# Substitutions in a minibinder against an Actinospica DUF5130 protein

The binder covers a stretch of β-strand and the neighbouring helices on a DUF5130 family protein from Actinospica, shown here as what may be a single domain. The strand offers backbone hydrogen bonds, while the helices present an alanine-rich face with charged residues nearby. Every structure and binding outcome described here is a computational prediction, not a measurement.

Target sequence: MAPGEATVIESAQIQRAIKIAEKRTGLNWSVFVGDLGAEPRAEALARHGALGPAAAESVLLAVDPAKHRLEIVTGSRARKRLDDRSCALAAASMAGTFAVRDLDGGIARGILALVEHVRRG

Starting binder, 66 residues: DREPWEVYPWKDDGRLIPLRVTLIEKRRDADGRVVEVILEVRIRDEDGERVFRLRLPFPRDDDDDR

Predicted starting complex, target first:
Amino acid sequence: MAPGEATVIESAQIQRAIKIAEKRTGLNWSVFVGDLGAEPRAEALARHGALGPAAAESVLLAVDPAKHRLEIVTGSRARKRLDDRSCALAAASMAGTFAVRDLDGGIARGILALVEHVRRG
Amino acid sequence: DREPWEVYPWKDDGRLIPLRVTLIEKRRDADGRVVEVILEVRIRDEDGERVFRLRLPFPRDDDDDR
Repeated sequence: MAPGEATVIESAQIQRAIKIAEKRTGLNWSVFVGDLGAEPRAEALARHGALGPAAAESVLLAVDPAKHRLEIVTGSRARKRLDDRSCALAAASMAGTFAVRDLDGGIARGILALVEHVRRG
Repeated sequence: DREPWEVYPWKDDGRLIPLRVTLIEKRRDADGRVVEVILEVRIRDEDGERVFRLRLPFPRDDDDDR
């Protein structure tokens, strides 16, 4: 379990989406679902940095369902392959899916939506 | 449910543009499954606040084309 008593998603749907995303993009994709604390953006940035040397090529989706927060953190090299419009559309789509209480499906589809717009590096 | 989601994607130049996403409407098929939602997206930047609607379809198991 992640620190702060957050729950790691054990969803086969999300794990499958991550494997597809990594295979198709060469980027690292991570998901956290749980309490992001009083400063959700700062927590998401810290969790992204904790990915270590691979962080530059990593995308983290951090979701705090209780606070209705979604943080997308892209590493410096990953960010060059994803534009703001694609990130914004995927994020809005995920939030809409979360609003109908389909957290696993929203995350999985959001990852795949982002993948469709990743430029080849 | 009705409370908005705050979403923080990155902007190309590294500045953060928060999005506020609210569910406006759900559309269901004959089986009662949600197949589409209408979202209100609010964007606040240095030029002010913009609001627009986004229609989000939900794919079914039989509709997995890309």

The binder's first strand pairs with the target at His68 and Leu70, and its other strands lie against the helical face from Ala88 to Val100. Each mutant is made from, and compared with, the baseline: the best design so far.

## 1. Val21Ser

The way I see it, Val21Ser is a predicted loss for binding. Val21, on the binder's second strand, rests against target Ala92 and Ala95, and with serine the complex cannot be modelled reliably. A small polar side chain likely suits these methyl groups poorly. The baseline stays.

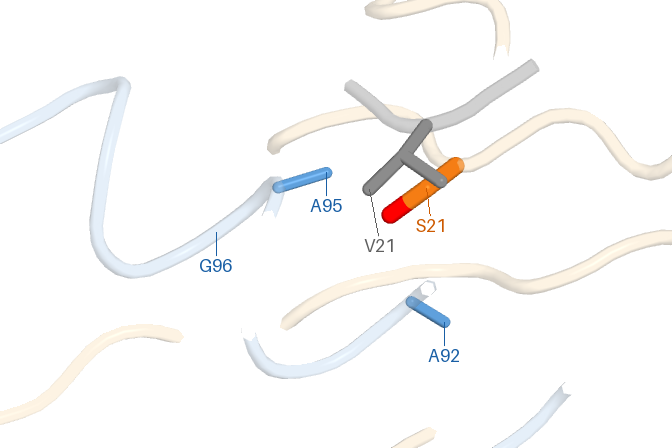
Val21Ser beside target Ala92, Ala95 and Gly96, with the old side chain gray, the new one orange and target residues blue. Dashes in these pictures mark polar contacts in a single prediction; some don't hold up in repeat predictions, and the text doesn't count them.

## 2. Glu6Arg, Tyr8Leu and Val21Leu

This variant is predicted to bind less strongly and is dropped. In the baseline, binder Glu6 and Tyr8 pair with the target strand and both lean on its Arg69, while Val21 meets the helix. The mutant has no dependable placement. Charge repulsion from Arg69 or crowding at the helix could contribute, but the substitutions cannot be separated.

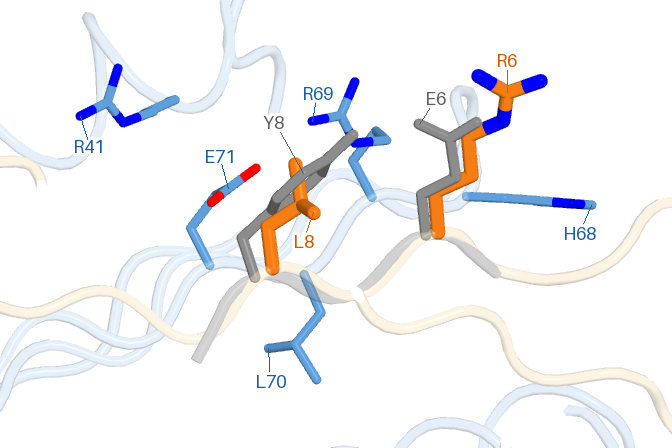
Tyr8Leu and Glu6Arg near target Arg41, His68, Arg69, Leu70 and Glu71.

## 3. Tyr8Phe

Here's the takeaway for Tyr8Phe: predicted binding holds steady. Phenylalanine keeps the packing on target Arg69 and Glu71 and the backbone pairing with Leu70. It gains a backbone hydrogen bond with Ile72 and loses the one to Arg41. The tyrosine hydroxyl appears dispensable, and the baseline is unchanged.

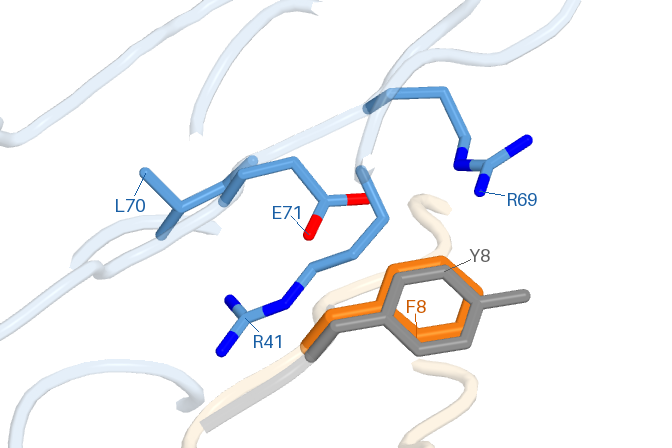
Tyr8Phe with target Arg41, Arg69, Leu70 and Glu71.

## 4. Leu56Tyr

As I read it, Leu56Tyr is a setback for modelled binding. Leu56, on the binder's fourth strand, lies over target Ser93 and Gly96, where the helix allows a close approach. Tyrosine leaves the binding mode uncertain, perhaps because its long, rigid side chain cannot fit that close. Leucine stays.

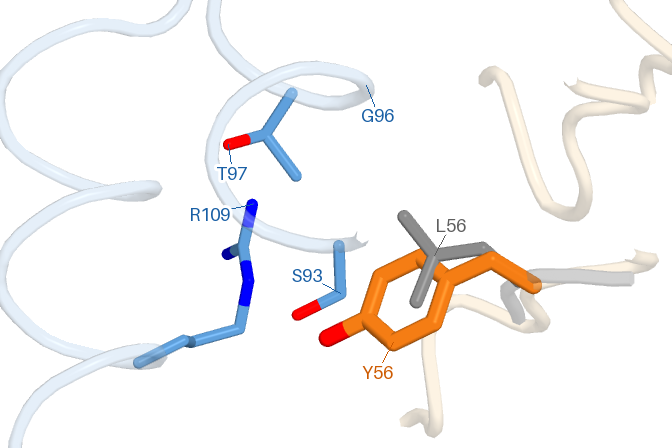
Leu56Tyr facing target Ser93, Gly96, Thr97 and Arg109.

## 5. Trp10Asp

The Trp10Asp variant is expected to bind about as strongly as the baseline. The tryptophan, in the binder's first strand, packs on target Arg79. Aspartate instead forms salt bridges with Arg41 and Arg79, pairs its backbone with Ile72, touches Val73 and hydrogen-bonds to Thr74. Binder Asp12 also stops crowding the like-charged target Asp84.

These contacts bring no net gain, possibly because they only offset the lost ring and the cost of stripping water from a charge. The substitution is not kept.

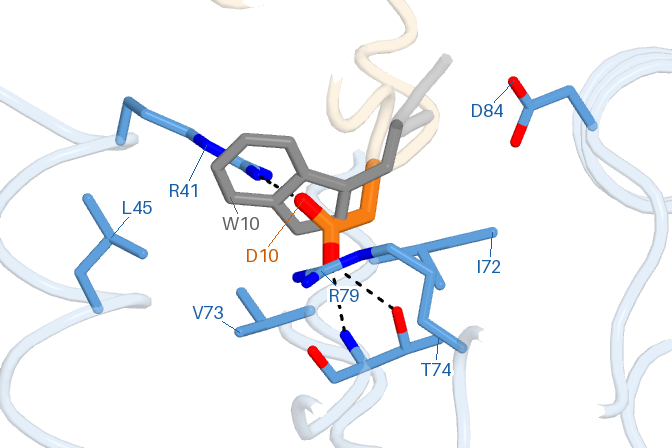
Trp10Asp among target Arg41, Leu45, Ile72, Val73, Thr74, Arg79 and Asp84.

## 6. Glu3Gln, Glu6Leu and Trp10Tyr

The takeaway for this trio: computed binding is essentially unchanged. Binder Gln3, in the opening loop, keeps its backbone hydrogen bond to target His68 and now packs against it. Leu6 reproduces the glutamate's strand pairing and contact with Arg69, while Tyr10 touches Arg41 as well as Arg79. With the original contacts preserved, the set seems merely tolerated, and the baseline stands.

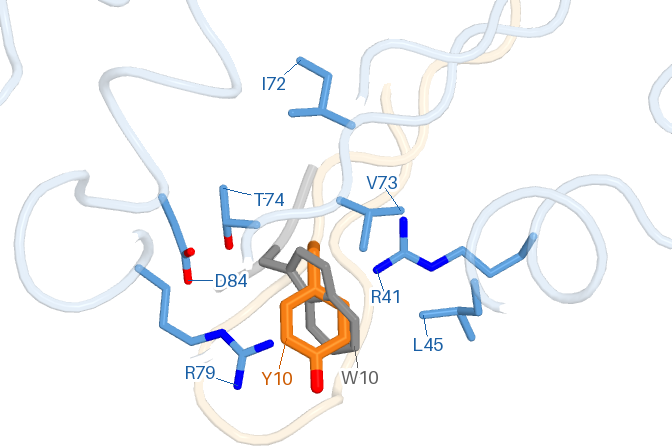
Trp10Tyr near target Arg41, Leu45, Ile72, Val73, Thr74, Arg79 and Asp84.

## 7. Lys11Phe

To my eye, Lys11Phe is a non-event for predicted binding. At the end of the binder's first strand, lysine touches target Asp84, whereas phenylalanine also reaches Arg79 and Cys87. Binder Trp10 picks up target Leu45 and binder Asp13 forms a salt bridge with Arg79, but Tyr8 loses its backbone bond to target Arg41. The changes may cancel, and lysine stays.

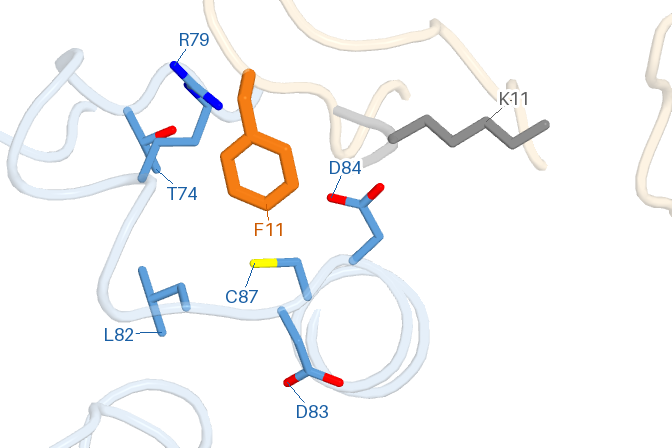
Lys11Phe near target Thr74, Arg79, Leu82, Asp83, Asp84 and Cys87, with the old binder laid onto the new pose.

## 8. Tyr8Asp

The Tyr8Asp variant probably binds less strongly, going by the prediction, and is set aside. No convincing complex emerges. Binder Tyr8 spans target Arg69 and Glu71; aspartate is too short to cover them similarly, may be repelled by Glu71, and is a poor strand former. Any of these could explain the loss.

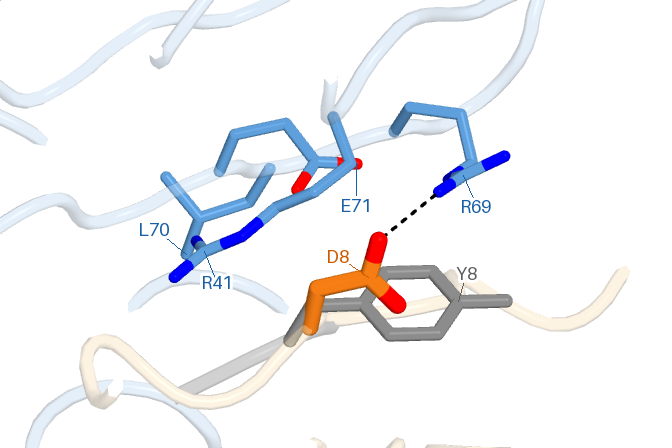
Tyr8Asp with target Arg41, Arg69, Leu70 and Glu71.

## 9. Glu6Ser, Tyr8Ile and Trp10Tyr

The upshot for these three: modelled binding deteriorates. All lie on the binder's first strand, where the original residues cover target Arg69, Glu71 and Arg79, and the mutant cannot be placed with confidence. Tyr10 was tolerated in mutant 6, so suspicion falls more on Ser6 and Ile8, though neither is isolated. None is carried forward.

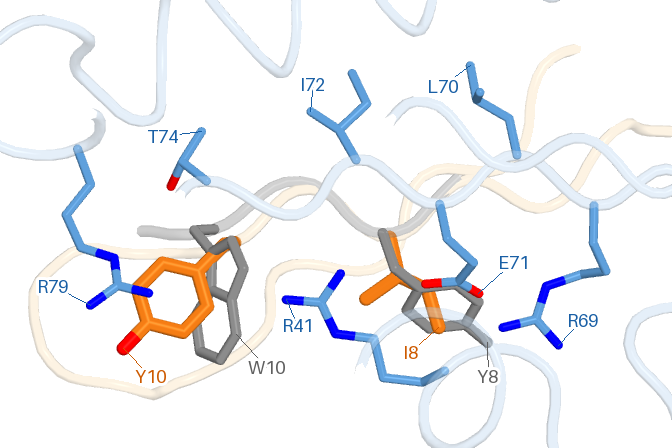
Trp10Tyr and Tyr8Ile along target Arg41, Arg69, Leu70, Glu71, Ile72, Thr74 and Arg79.

## 10. Trp5Thr, Trp10Ala and Arg66Ala

I read this combination as a predicted loss for binding, and the baseline stays. Binder Trp5 nestles among target Val63, Pro65, His68, Arg69, Ala95 and Phe98, Trp10 touches Arg79, and the binder's terminal Arg66 has no lasting contact. The mutant's position on the target is unresolved. Emptying the Trp5 pocket is a plausible cause, but three substitutions arrive together.

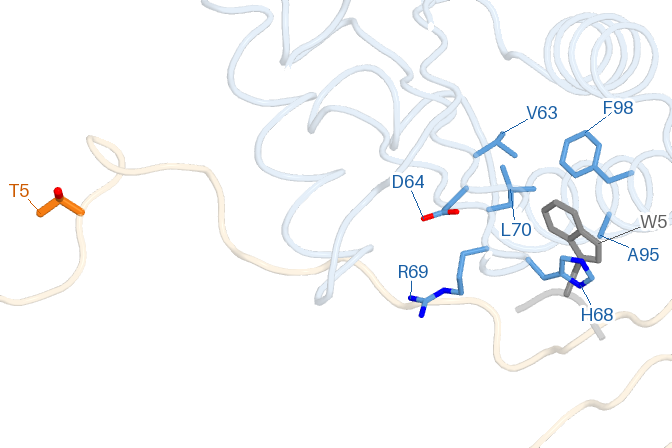
Trp5Thr near target Val63, Asp64, His68, Arg69, Leu70, Ala95 and Phe98, with the variant laid onto the earlier design's pose.

## 11. Trp5Tyr

The Trp5Tyr variant is predicted to bind less strongly. Even with an aromatic ring retained at binder position 5, no reliable complex forms. The largely hydrophobic pocket around target Val63, Pro65 and Phe98 seems to need the broader indole, and may accommodate a hydroxyl poorly. Tryptophan stays.

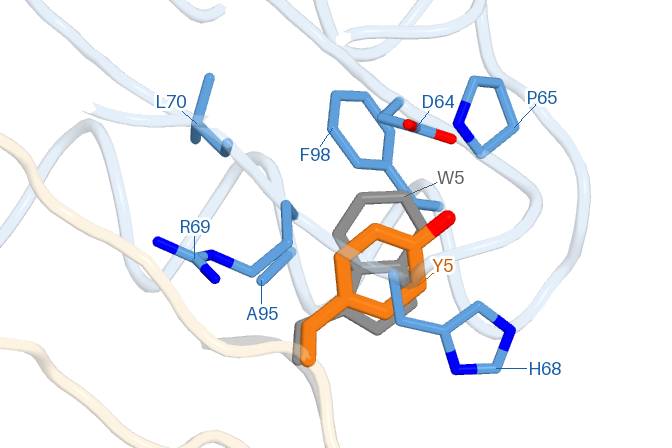
Trp5Tyr beside target Asp64, Pro65, His68, Arg69, Leu70, Ala95 and Phe98.

## 12. Tyr8Arg, Pro9Ile and Asp12Gly

Here's the takeaway for this set: predicted binding improves greatly, making it the new baseline. Binder Arg8 still packs on target Glu71 and pairs with both Leu70 and Ile72, despite lying near the positive Arg69. Where Pro9 touched target Cys87 and Ala88, Ile9 fits against Ile72, Cys87 and Ala91, although binder Val7 loses Ala91. Gly12, in the following loop, gives up the aspartate's contacts with target Asp84, including their like-charge encounter, and only grazes Arg79.

Binder Trp10 now pairs with target Thr74, and Lys11 hydrogen-bonds to the backbone of target Leu82. Replacing proline with strand-favoring isoleucine may let the sheet extend, but no single substitution can claim the gain.

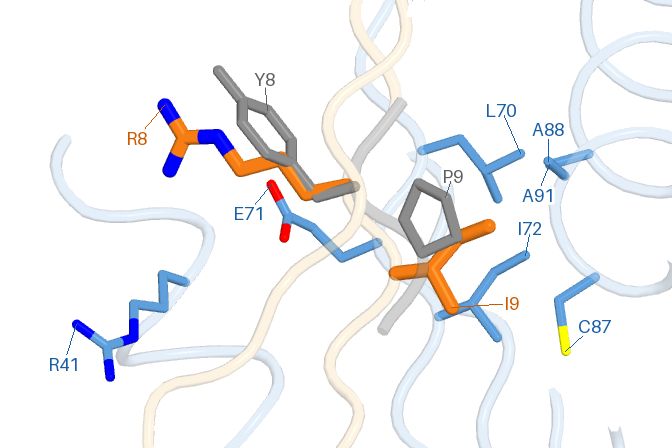
Tyr8Arg and Pro9Ile against target Arg41, Leu70, Glu71, Ile72, Cys87, Ala88 and Ala91.

## 13. Lys11Phe

The way I see it, Lys11Phe on this baseline is a predicted gain for binding, and it is carried forward. The lysine's hydrogen bonds to target Arg79 and Leu82 and its salt bridge with Asp84 give way to ring packing on Thr74, Arg79, Asp84 and Cys87. Binder Gly12 now pairs with Thr74 and Asp13 leans on Arg79, while Trp10 loses one bond to Thr74 and Phe58 leaves target Arg109.

The same substitution was neutral in mutant 7. The remodelled strand presumably seats the ring better, so its value depends on its neighbours.

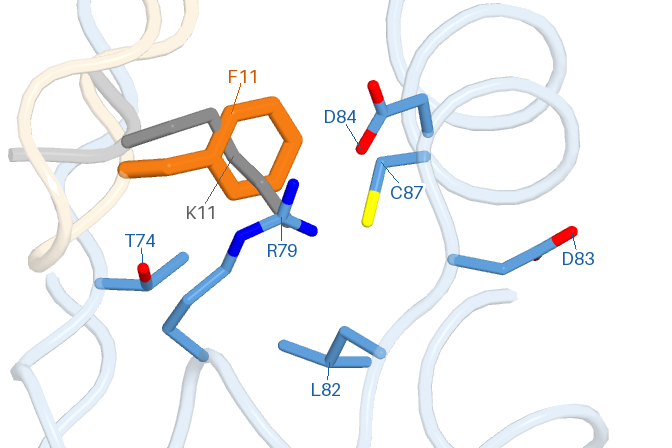
Lys11Phe among target Thr74, Arg79, Leu82, Asp83, Asp84 and Cys87.

## 14. Asp61Glu

The Asp61Glu variant is expected to bind about as strongly. Neither acid makes a persistent target contact from this position in the binder's tail, so an extra methylene likely has little to act on. The baseline is retained.

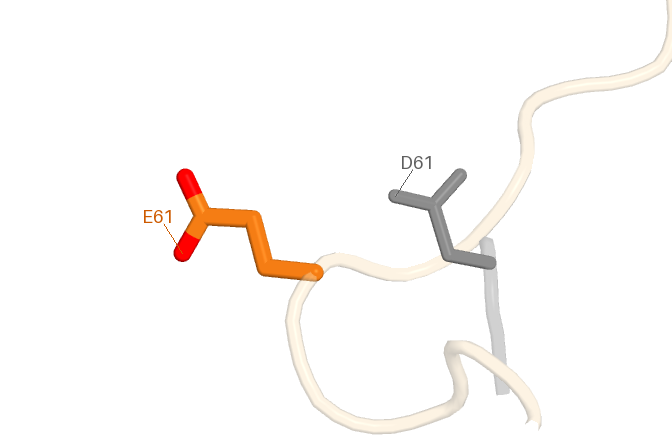
Asp61Glu, with the old binder laid onto the new pose and no target residue close enough to draw.

## 15. Arg8Leu, Ile9Tyr and Val21Ile

The verdict on these three: computed binding deteriorates sharply, and they are discarded. Binder Leu8 keeps the strand pairing and packs on target Arg69 and Glu71 without the charge repulsion. Tyr9 still touches target Ile72 and Cys87, trades Ala91 for Ala88 and hydrogen-bonds to the Asp84 backbone. Ile21 meets the same alanines as valine.

Elsewhere, a few packing contacts appear, but binder Trp10 and Gly12 lose hydrogen bonds to target Glu71 and Thr74, and binder Val41 leaves Ala92. Added bulk at positions 9 and 21 may shift the sheet, though the contacts do not explain so large a drop.

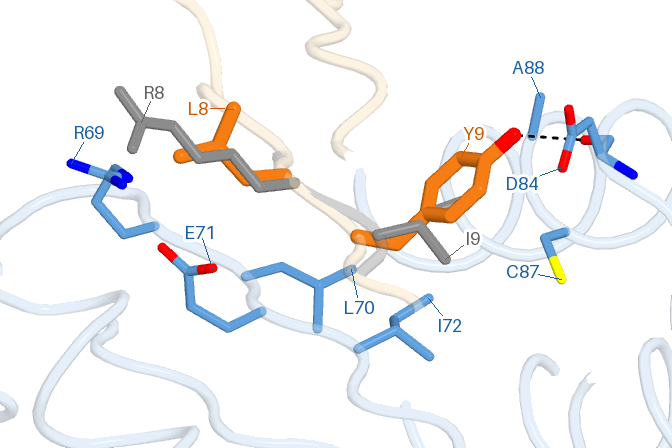
Arg8Leu and Ile9Tyr near target Arg69, Leu70, Glu71, Ile72, Asp84, Cys87 and Ala88.

## 16. Val21Phe, Phe52Trp and Phe58Tyr

As I see it, this combination is a large predicted loss for binding. Binder Phe21 adds target Ala91 to valine's Ala92 and Ala95. On the fourth strand, Trp52 loses phenylalanine's contact with target Leu89. In the loop beyond, Tyr58 keeps target Thr97 and Val100 and adds a hydrogen bond to Asp102.

Binder Val34, Val37 and Leu56 gain helix contacts, while Trp5, Ile9 and Phe11 lose target Ala95, Ala91 and Thr74, respectively. The larger rings may collectively unseat the first strand. The baseline stays.

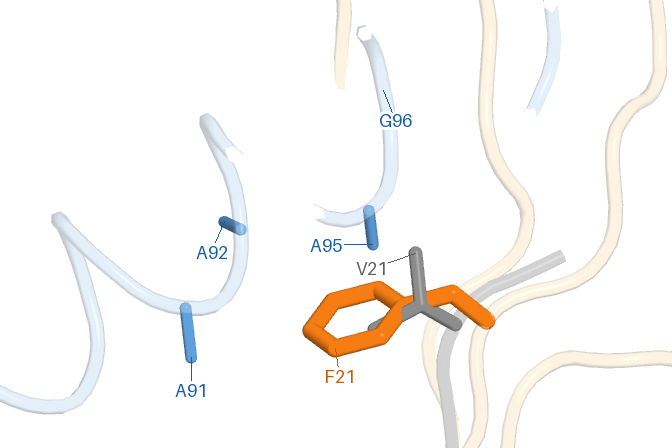
Val21Phe facing target Ala91, Ala92, Ala95 and Gly96.

## 17. Glu6Leu

The Glu6Leu variant probably binds as strongly, according to the prediction, and is not adopted. Leucine keeps the backbone pairing with target His68 and Leu70 and the packing on Arg69. As mutant 6 suggested, this binder position does not seem to need a negative charge.

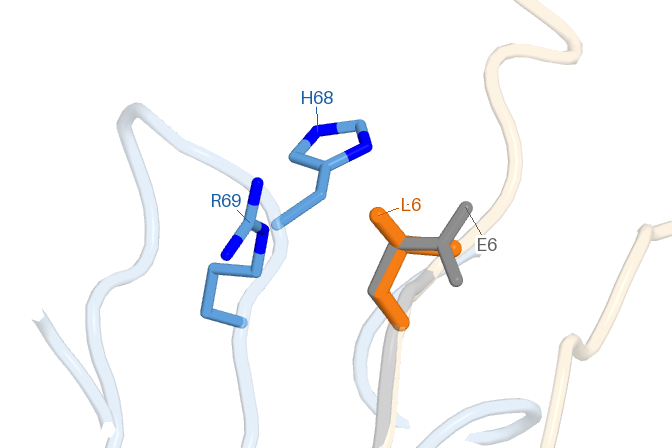
Glu6Leu beside target His68 and Arg69.

## What this target wants

The best design is mutant 13, which carries Tyr8Arg, Pro9Ile, Lys11Phe and Asp12Gly. Its interface is modelled with confidence, and its predicted binding is far better than the starting binder's.

Final sequence: DREPWEVRIWFGDGRLIPLRVTLIEKRRDADGRVVEVILEVRIRDEDGERVFRLRLPFPRDDDDDR

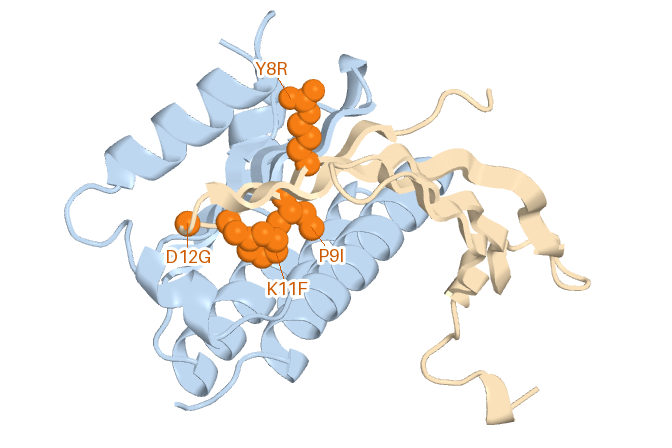
The final complex, with the target pale blue, the binder pale orange and side chains that differ from the start as orange spheres.

The predictions favor a binder strand that pairs with the target all the way from His68 through Leu70 and Ile72 to Thr74. Along it, they favor tryptophan at binder position 5, in the pocket by target Val63 and Phe98, and the combination of Arg8, Ile9 and Gly12, which puts a branched hydrophobic side chain against target Ile72, Cys87 and Ala91. In that setting, phenylalanine at position 11 does better than lysine. Binder positions 6 and 10 tolerate some variety.

Against the helical face, the predictions favor keeping binder Val21 over target Ala92 and Ala95, and Leu56 over Ser93 and Gly96. Every mutant that replaces Val21 fares worse, although only serine is tested alone. Binder Phe52 and Phe58 complete this surface at target Leu89, Thr97 and Val100.

The models argue against a smaller side chain at binder position 5, aspartate at 8, serine at 21, tyrosine at 56, and enlarging several helix-facing residues at once. Extra salt bridges or hydrogen bonds do not by themselves guarantee better predicted binding.